# Side-chain swaps in a minibinder against an archaeal HicB-like antitoxin

The target is an archaeal protein containing a HicB-like antitoxin domain.

Target sequence: MENKNYFLDIVINKEKLSDGKDIFVALCPSLDVASQGESVEEAIKNIKEAVELYLEEMPEAYEELEFTRSEMPTFSIIEVKRDGKVTNIVG

Starting binder sequence: SEAEKRARDLELEAIILFTDLLRAIRKARRAIREGASAEEIEEKKKEAVEKFNAYVAKLEEVAEAGLPELAMQYYKLGKRIIDGLLAQ

All structures and binding changes described here are computed predictions, not laboratory measurements.

## Design 1: D9->I + L12->N

With D9->I + L12->N, the predicted affinity stays about where it was. In binder helix 1, D9 only grazes target S18, whereas I9 rests against target L17 and S18. Binder N12 keeps the leucine's contact with target E15 and gives up L17, while hydrogen bonding to E15 and the K16 backbone. Binder E13 also gains hydrogen bonds to target S18. Gains and losses may cancel, and the starting sequence remains the working design.

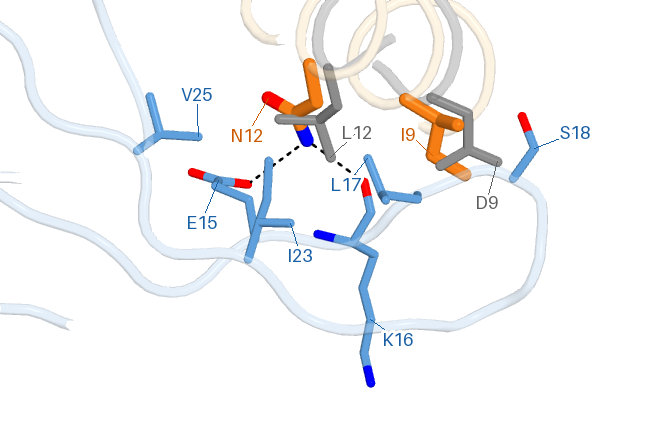
D9->I + L12->N, with old side chains in gray, new ones in orange and target E15, K16, L17 and S18 among the residues in blue. Here and below, any dashes link polar atoms that lie close in one sampled model; the text follows the consensus of the predictions, so the two can differ.

## Design 2: R23->K + R80->L

R23->K + R80->L gives a better predicted binder. In helix 1, K23 loses the arginine's salt bridge to target E42. In helix 3, R80 touches target M58, hydrogen bonds to the E57 backbone and pairs with E60, while L80 lies against target Y54, E57 and M58. A nonpolar side chain plausibly suits this tyrosine and methionine patch, but neither swap is tested alone. Both enter the working design.

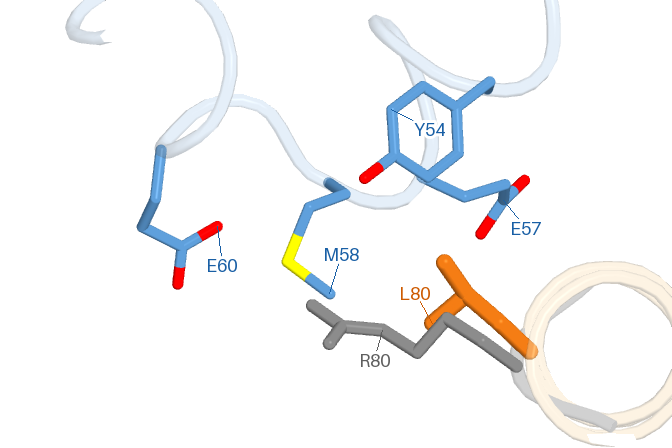
R80->L beside target Y54, E57, M58 and E60.

## Design 3: I15->V

With I15->V, the binder likely ranks below the working design. Binder I15, in helix 1, spans target strand residues A34, S35 and Q36. Valine keeps the branched shape but is a carbon shorter and no longer reaches A34, which suggests that full coverage of this strand segment matters.

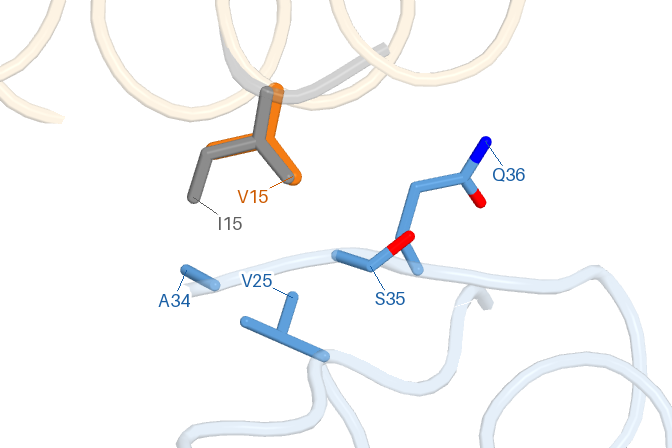
I15->V with target V25, A34, S35 and Q36.

## Design 4: L80->I

L80->I is estimated to leave binding essentially unchanged. Isoleucine meets the same target residues as leucine: Y54, E57 and M58. The patch appears to tolerate either branching pattern in an aliphatic side chain of this size. The working design keeps L80.

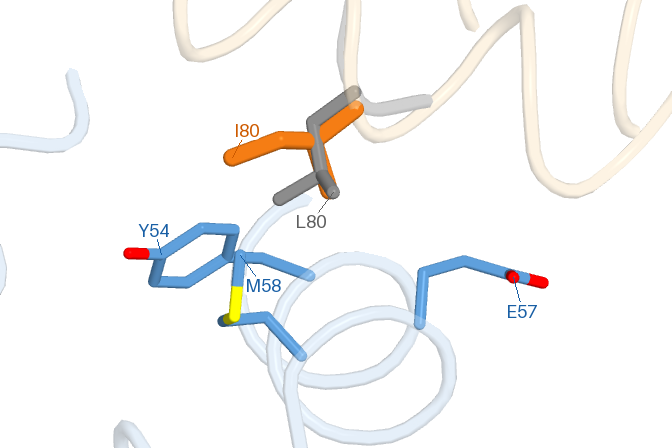
L80->I next to target Y54, E57 and M58.

## Design 5: E13->R + I16->T

With E13->R + I16->T, the modelled affinity holds roughly steady. In helix 1, E13 hardly reaches target S18, whereas R13 hydrogen bonds to it, touches L17 and forms a salt bridge with D19. Binder T16 hydrogen bonds to target Q36 but lacks the isoleucine's contacts with L17 and I23. Elsewhere, binder D9 engages target S18, and binder T19 loses its hydrogen bond to target S35. New polar contacts may offset lost packing, and neither swap is kept.

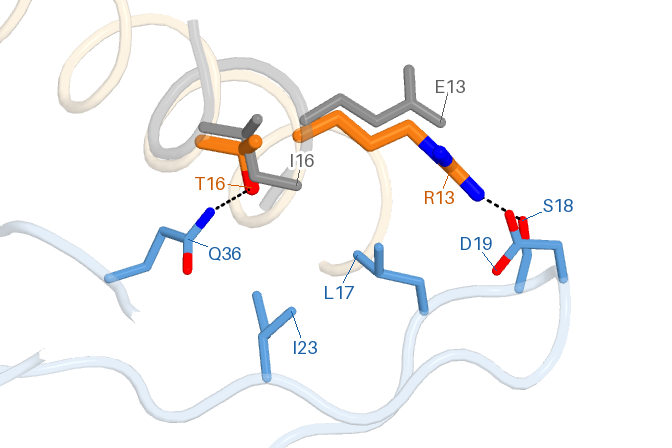
E13->R + I16->T with target L17, S18, D19, I23 and Q36.

## Design 6: R29->D + G84->H

R29->D + G84->H yields a far worse predicted binder. In the working design, R29 of helix 1 lies on target L53 and forms salt bridges with E56 and E57, while G84 of helix 3 skims target E57. The variant cannot be placed reliably on the target, so its contacts are unknown. Aspartate could repel the glutamates and histidine could crowd the interface, but the effects cannot be separated here.

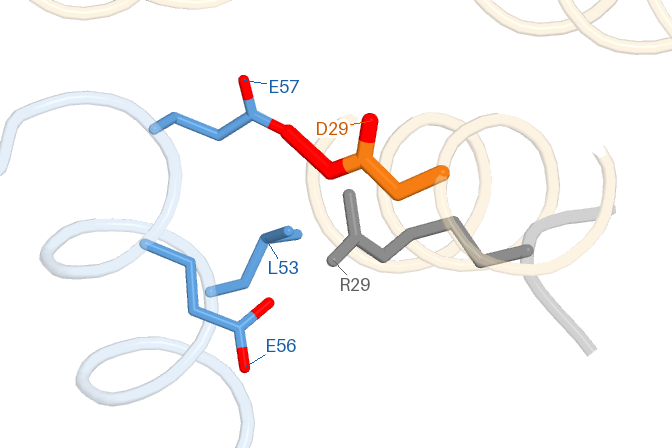
The R29->D swap and target L53, E56 and E57.

## Design 7: I16->F

With I16->F, the binder is expected to rank far below the working design. Binder I16 sits among target L17, I23 and Q36. No dependable bound structure emerges for the phenylalanine variant, so contacts cannot explain the drop. One possibility is that a rigid ring is too bulky for the space that isoleucine fills.

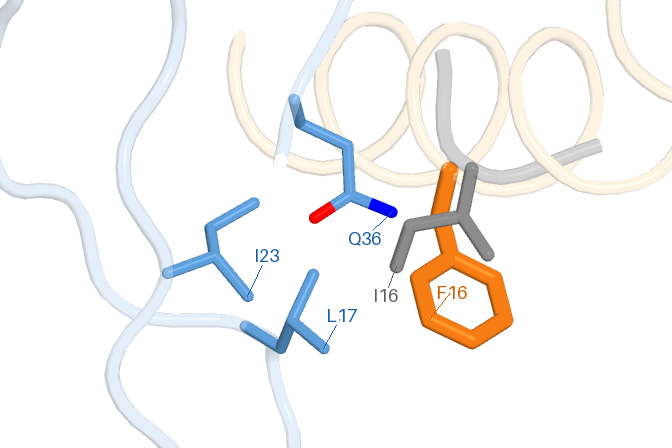
The I16->F swap and target L17, I23 and Q36.

## Design 8: L12->F

L12->F is computed to diminish binding. Binder L12 touches target E15 and L17, and phenylalanine extends that footprint to I23 and V25. Binder D9 and T19 gain hydrogen bonds to target S18 and the Q36 backbone, respectively, while binder R26 comes near the like-charged target K45. The added contacts do not account for the loss, although the ring may nudge the helix into a less favorable position.

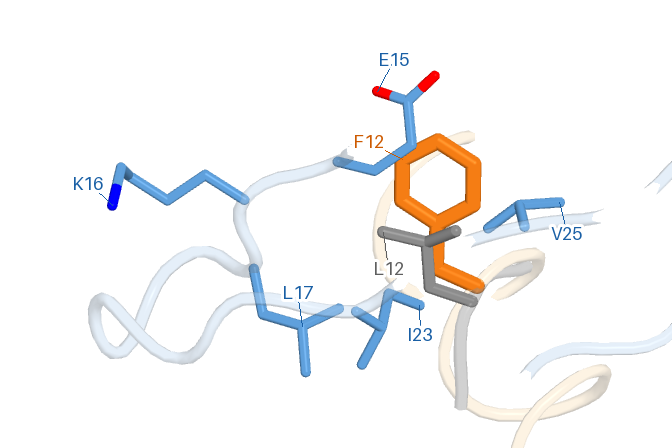
L12->F among target E15, K16, L17, I23 and V25.

## Design 9: R8->F

With R8->F, the predicted affinity falls. Binder R8, early in helix 1, forms a salt bridge with E15 on a target strand. Phenylalanine still leans on that glutamate but cannot complement its charge, so contact alone seems a poor substitute for the ion pair.

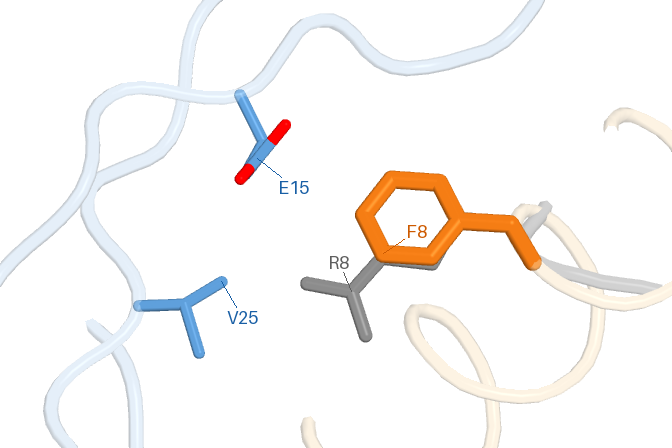
R8->F near target E15 and V25.

## Design 10: L12->W

L12->W makes a worse binder in the prediction. Like phenylalanine, tryptophan adds target I23 and V25 to the leucine's E15 and L17 contacts, and binder D9 gains a hydrogen bond to target S18. However, binder R8 and R26 lose their respective salt bridges to target E15 and E49, and binder I16 parts from target L17. Both aromatic swaps suggest that bulk here disturbs the fit along helix 1, whereas the compact asparagine is tolerated alongside D9->I.

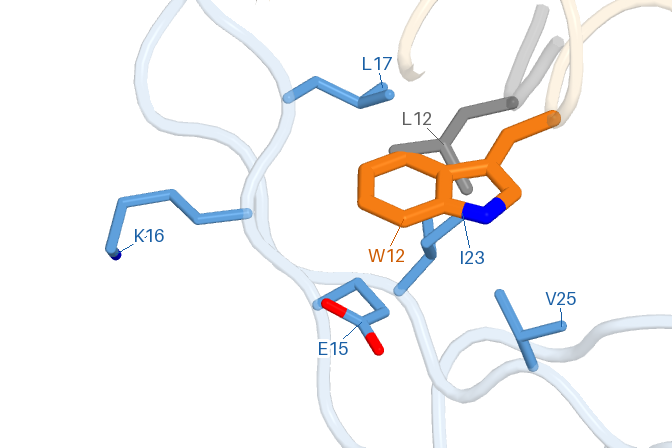
L12->W among target E15, K16, L17, I23 and V25.

## Design 11: R8->T

With R8->T, the binder likely ranks beneath the working design. The short, neutral threonine loses the salt bridge to target E15 and finds no lasting contact in its place. Since very different uncharged replacements both fare worse, the reach and positive charge of arginine probably matter here.

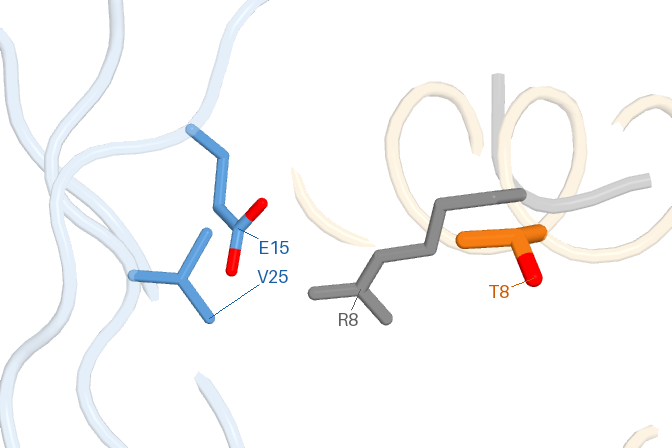
R8->T with target E15 and V25.

## Design 12: T19->G

T19->G is estimated to weaken binding. Binder T19, midway along helix 1, hydrogen bonds to target S35, whereas glycine merely brushes Q36. A new hydrogen bond from binder R26 to target N46 apparently does not compensate. Both the missing hydroxyl and the low helix propensity of glycine could contribute.

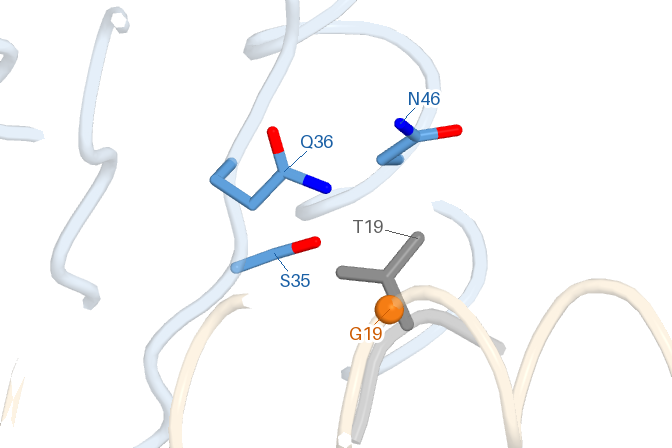
T19->G alongside target S35, Q36 and N46.

## Design 13: G84->K

With G84->K, the computed affinity falls sharply. Binder G84 makes only glancing contact with target E57, and the lysine variant has no trustworthy bound arrangement to inspect. Lysine might seem a natural partner for glutamate, but this result, like that of the design containing H84, is consistent with little room for a large side chain.

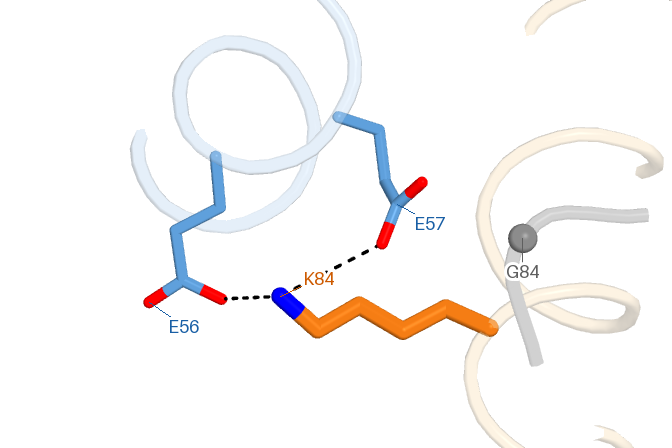
The G84->K swap and target E56 and E57.

## Design 14: E13->Q

E13->Q produces a better predicted binder. The residue stays at the margin of the interface, with glutamate grazing target S18 and glutamine grazing L17. The clearer change is a helical turn away, where binder D9 settles against target S18 and hydrogen bonds to its side chain and backbone. Removing a negative charge near target D19 may ease the approach to this loop. The same D9 contacts appear in design 5 without a net gain, though there I16 is also replaced. Q13 joins the working design.

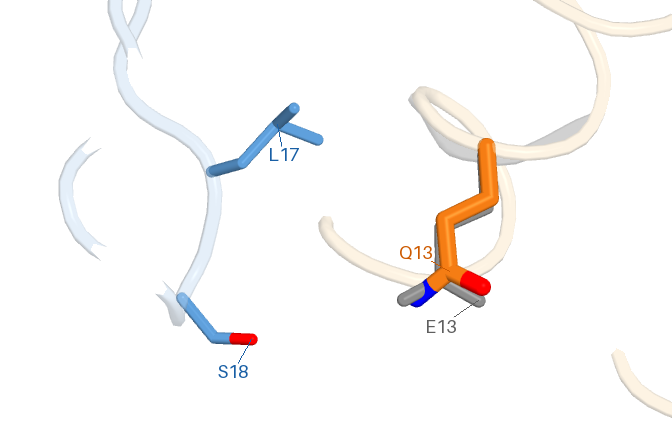
E13->Q beside target L17 and S18.

## Design 15: G84->K in the Q13 background

With G84->K, the binder is expected to rank far below the updated working design. This time K84 can be placed, and it lies against target E57 without forming a salt bridge. Binder R29 loses its own bridge to E57, and binder R26 sits near the positive target K45. The lysine thus appears to disrupt an existing ion pair without replacing it.

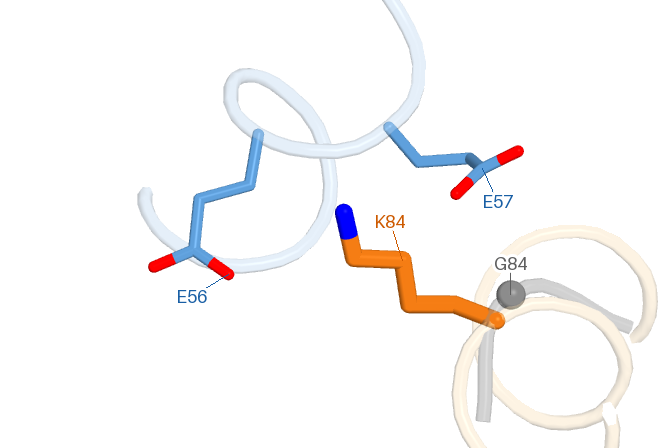
G84->K with target E56 and E57.

## Design 16: L80->Y

L80->Y is computed to diminish binding greatly. Leucine contacts target Y54, E57 and M58, but tyrosine retains only M58, and binder R26 again approaches target K45. Given that isoleucine is tolerated, the patch seems to suit a medium aliphatic side chain better than a long, flat one with a polar tip.

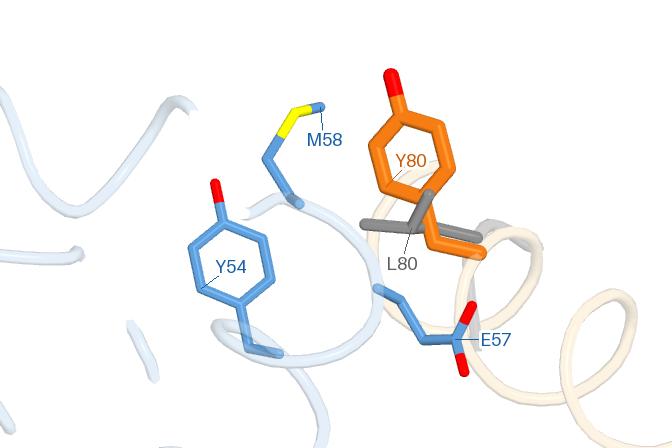
L80->Y next to target Y54, E57 and M58.

## Design 17: I15->Q

With I15->Q, the predicted affinity drops steeply. Glutamine keeps the isoleucine's contacts with target A34 and Q36 but loses S35. Valine also covers this strand incompletely, at a smaller cost, so the extra penalty may come from burying a polar amide without a hydrogen-bonding partner.

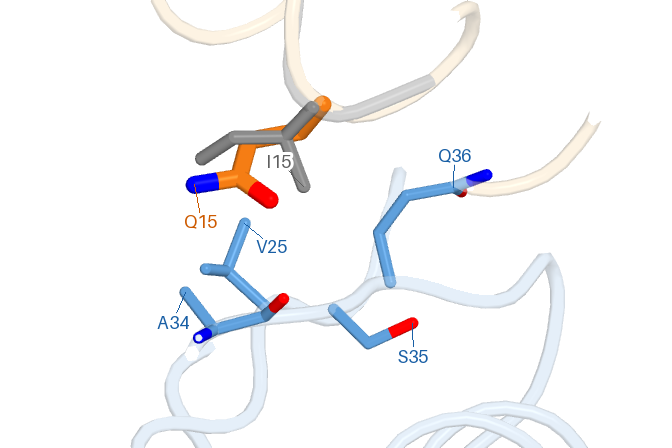
I15->Q with target V25, A34, S35 and Q36.

## Design 18: R29->M

R29->M gives a worse modelled binder. Methionine preserves the arginine's contact with target L53 but cannot form its salt bridges to E56 and E57. Because the nonpolar contact survives, the loss points to the value of a positive charge facing this acidic end of the target helix.

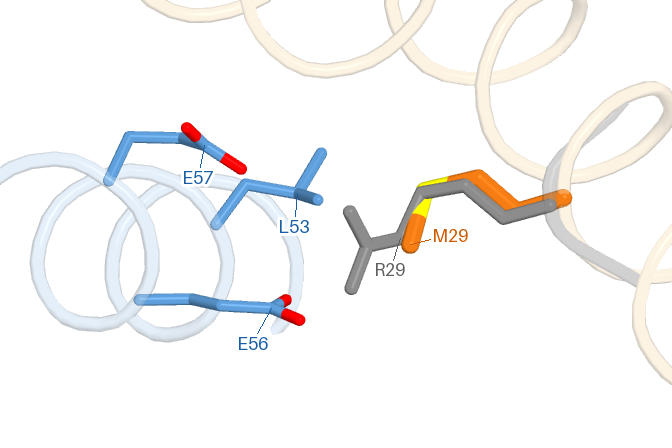
R29->M near target L53, E56 and E57.

## Design 19: L22->V

With L22->V, the binder is predicted to rank far above the working design. Before the swap, L22 of helix 1 contacts only target A50, while the smaller valine meets E49, A50 and L53. Neighboring binder K23 gains a hydrogen bond to target N46 and a salt bridge to E49, although it also nears the like-charged K45. A shorter side chain may let the binder and target helices sit more snugly together. The swap is kept.

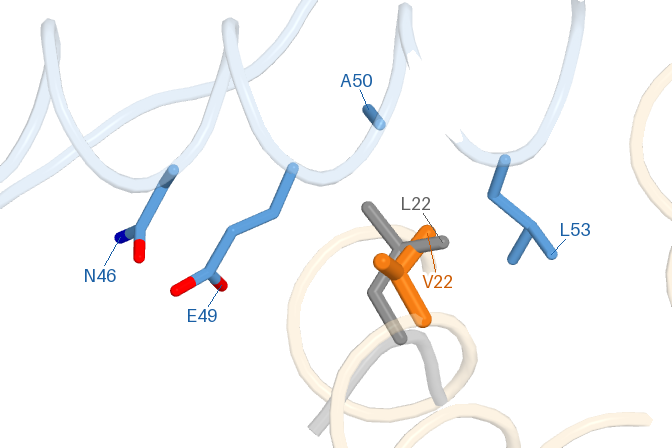
L22->V with target N46, E49, A50 and L53.

## The highest-ranked sequence

Design 19 is the best of the series, carrying E13->Q + L22->V + R23->K + R80->L. It is predicted to bind far better than the starting sequence, and its interface is modelled with confidence.

Final binder sequence: SEAEKRARDLELQAIILFTDLVKAIRKARRAIREGASAEEIEEKKKEAVEKFNAYVAKLEEVAEAGLPELAMQYYKLGKLIIDGLLAQ

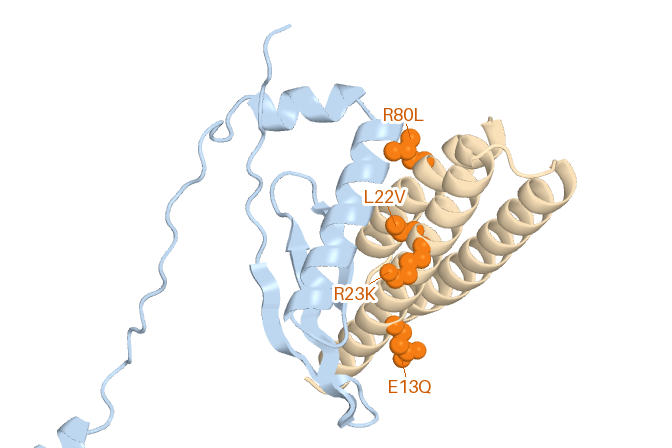
The whole final complex, with the target in pale blue, the binder in pale orange and side chains that differ from the start as orange spheres.

## What the predictions favor against this target

The predictions favor a core of modestly sized aliphatic side chains. Binder L12 and I16 cover target L17 and I23, and binder I15 spans target A34 to Q36. Against the target helix, binder V22 fits at A50, binder I25 and I81 meet L53, and binder L77 and L80 meet Y54. Isoleucine serves about equally well at binder position 80.

Around this core, long positive side chains are favored opposite the target's glutamates: binder R8 with target E15, binder K23 and R26 with target E49, and binder R29 with target E56 and E57. Single swaps support this most directly for R8 and R29. Binder T19 hydrogen bonds to target S35 and Q36, and binder D9 to target S18, with neutral glutamine preferred over glutamate at nearby binder position 13.

On the binder, the predictions disfavor aromatic rings at positions 12, 16 and 80, a shorter or polar residue at 15, glycine at 19, and loss of the positive charge at 8 or 29. Position 84 is best left as glycine among the residues tried. Fit appears to matter more than size, since larger residues at position 12 touch more of the target yet rank lower, while a smaller one at position 22 brings a large predicted gain.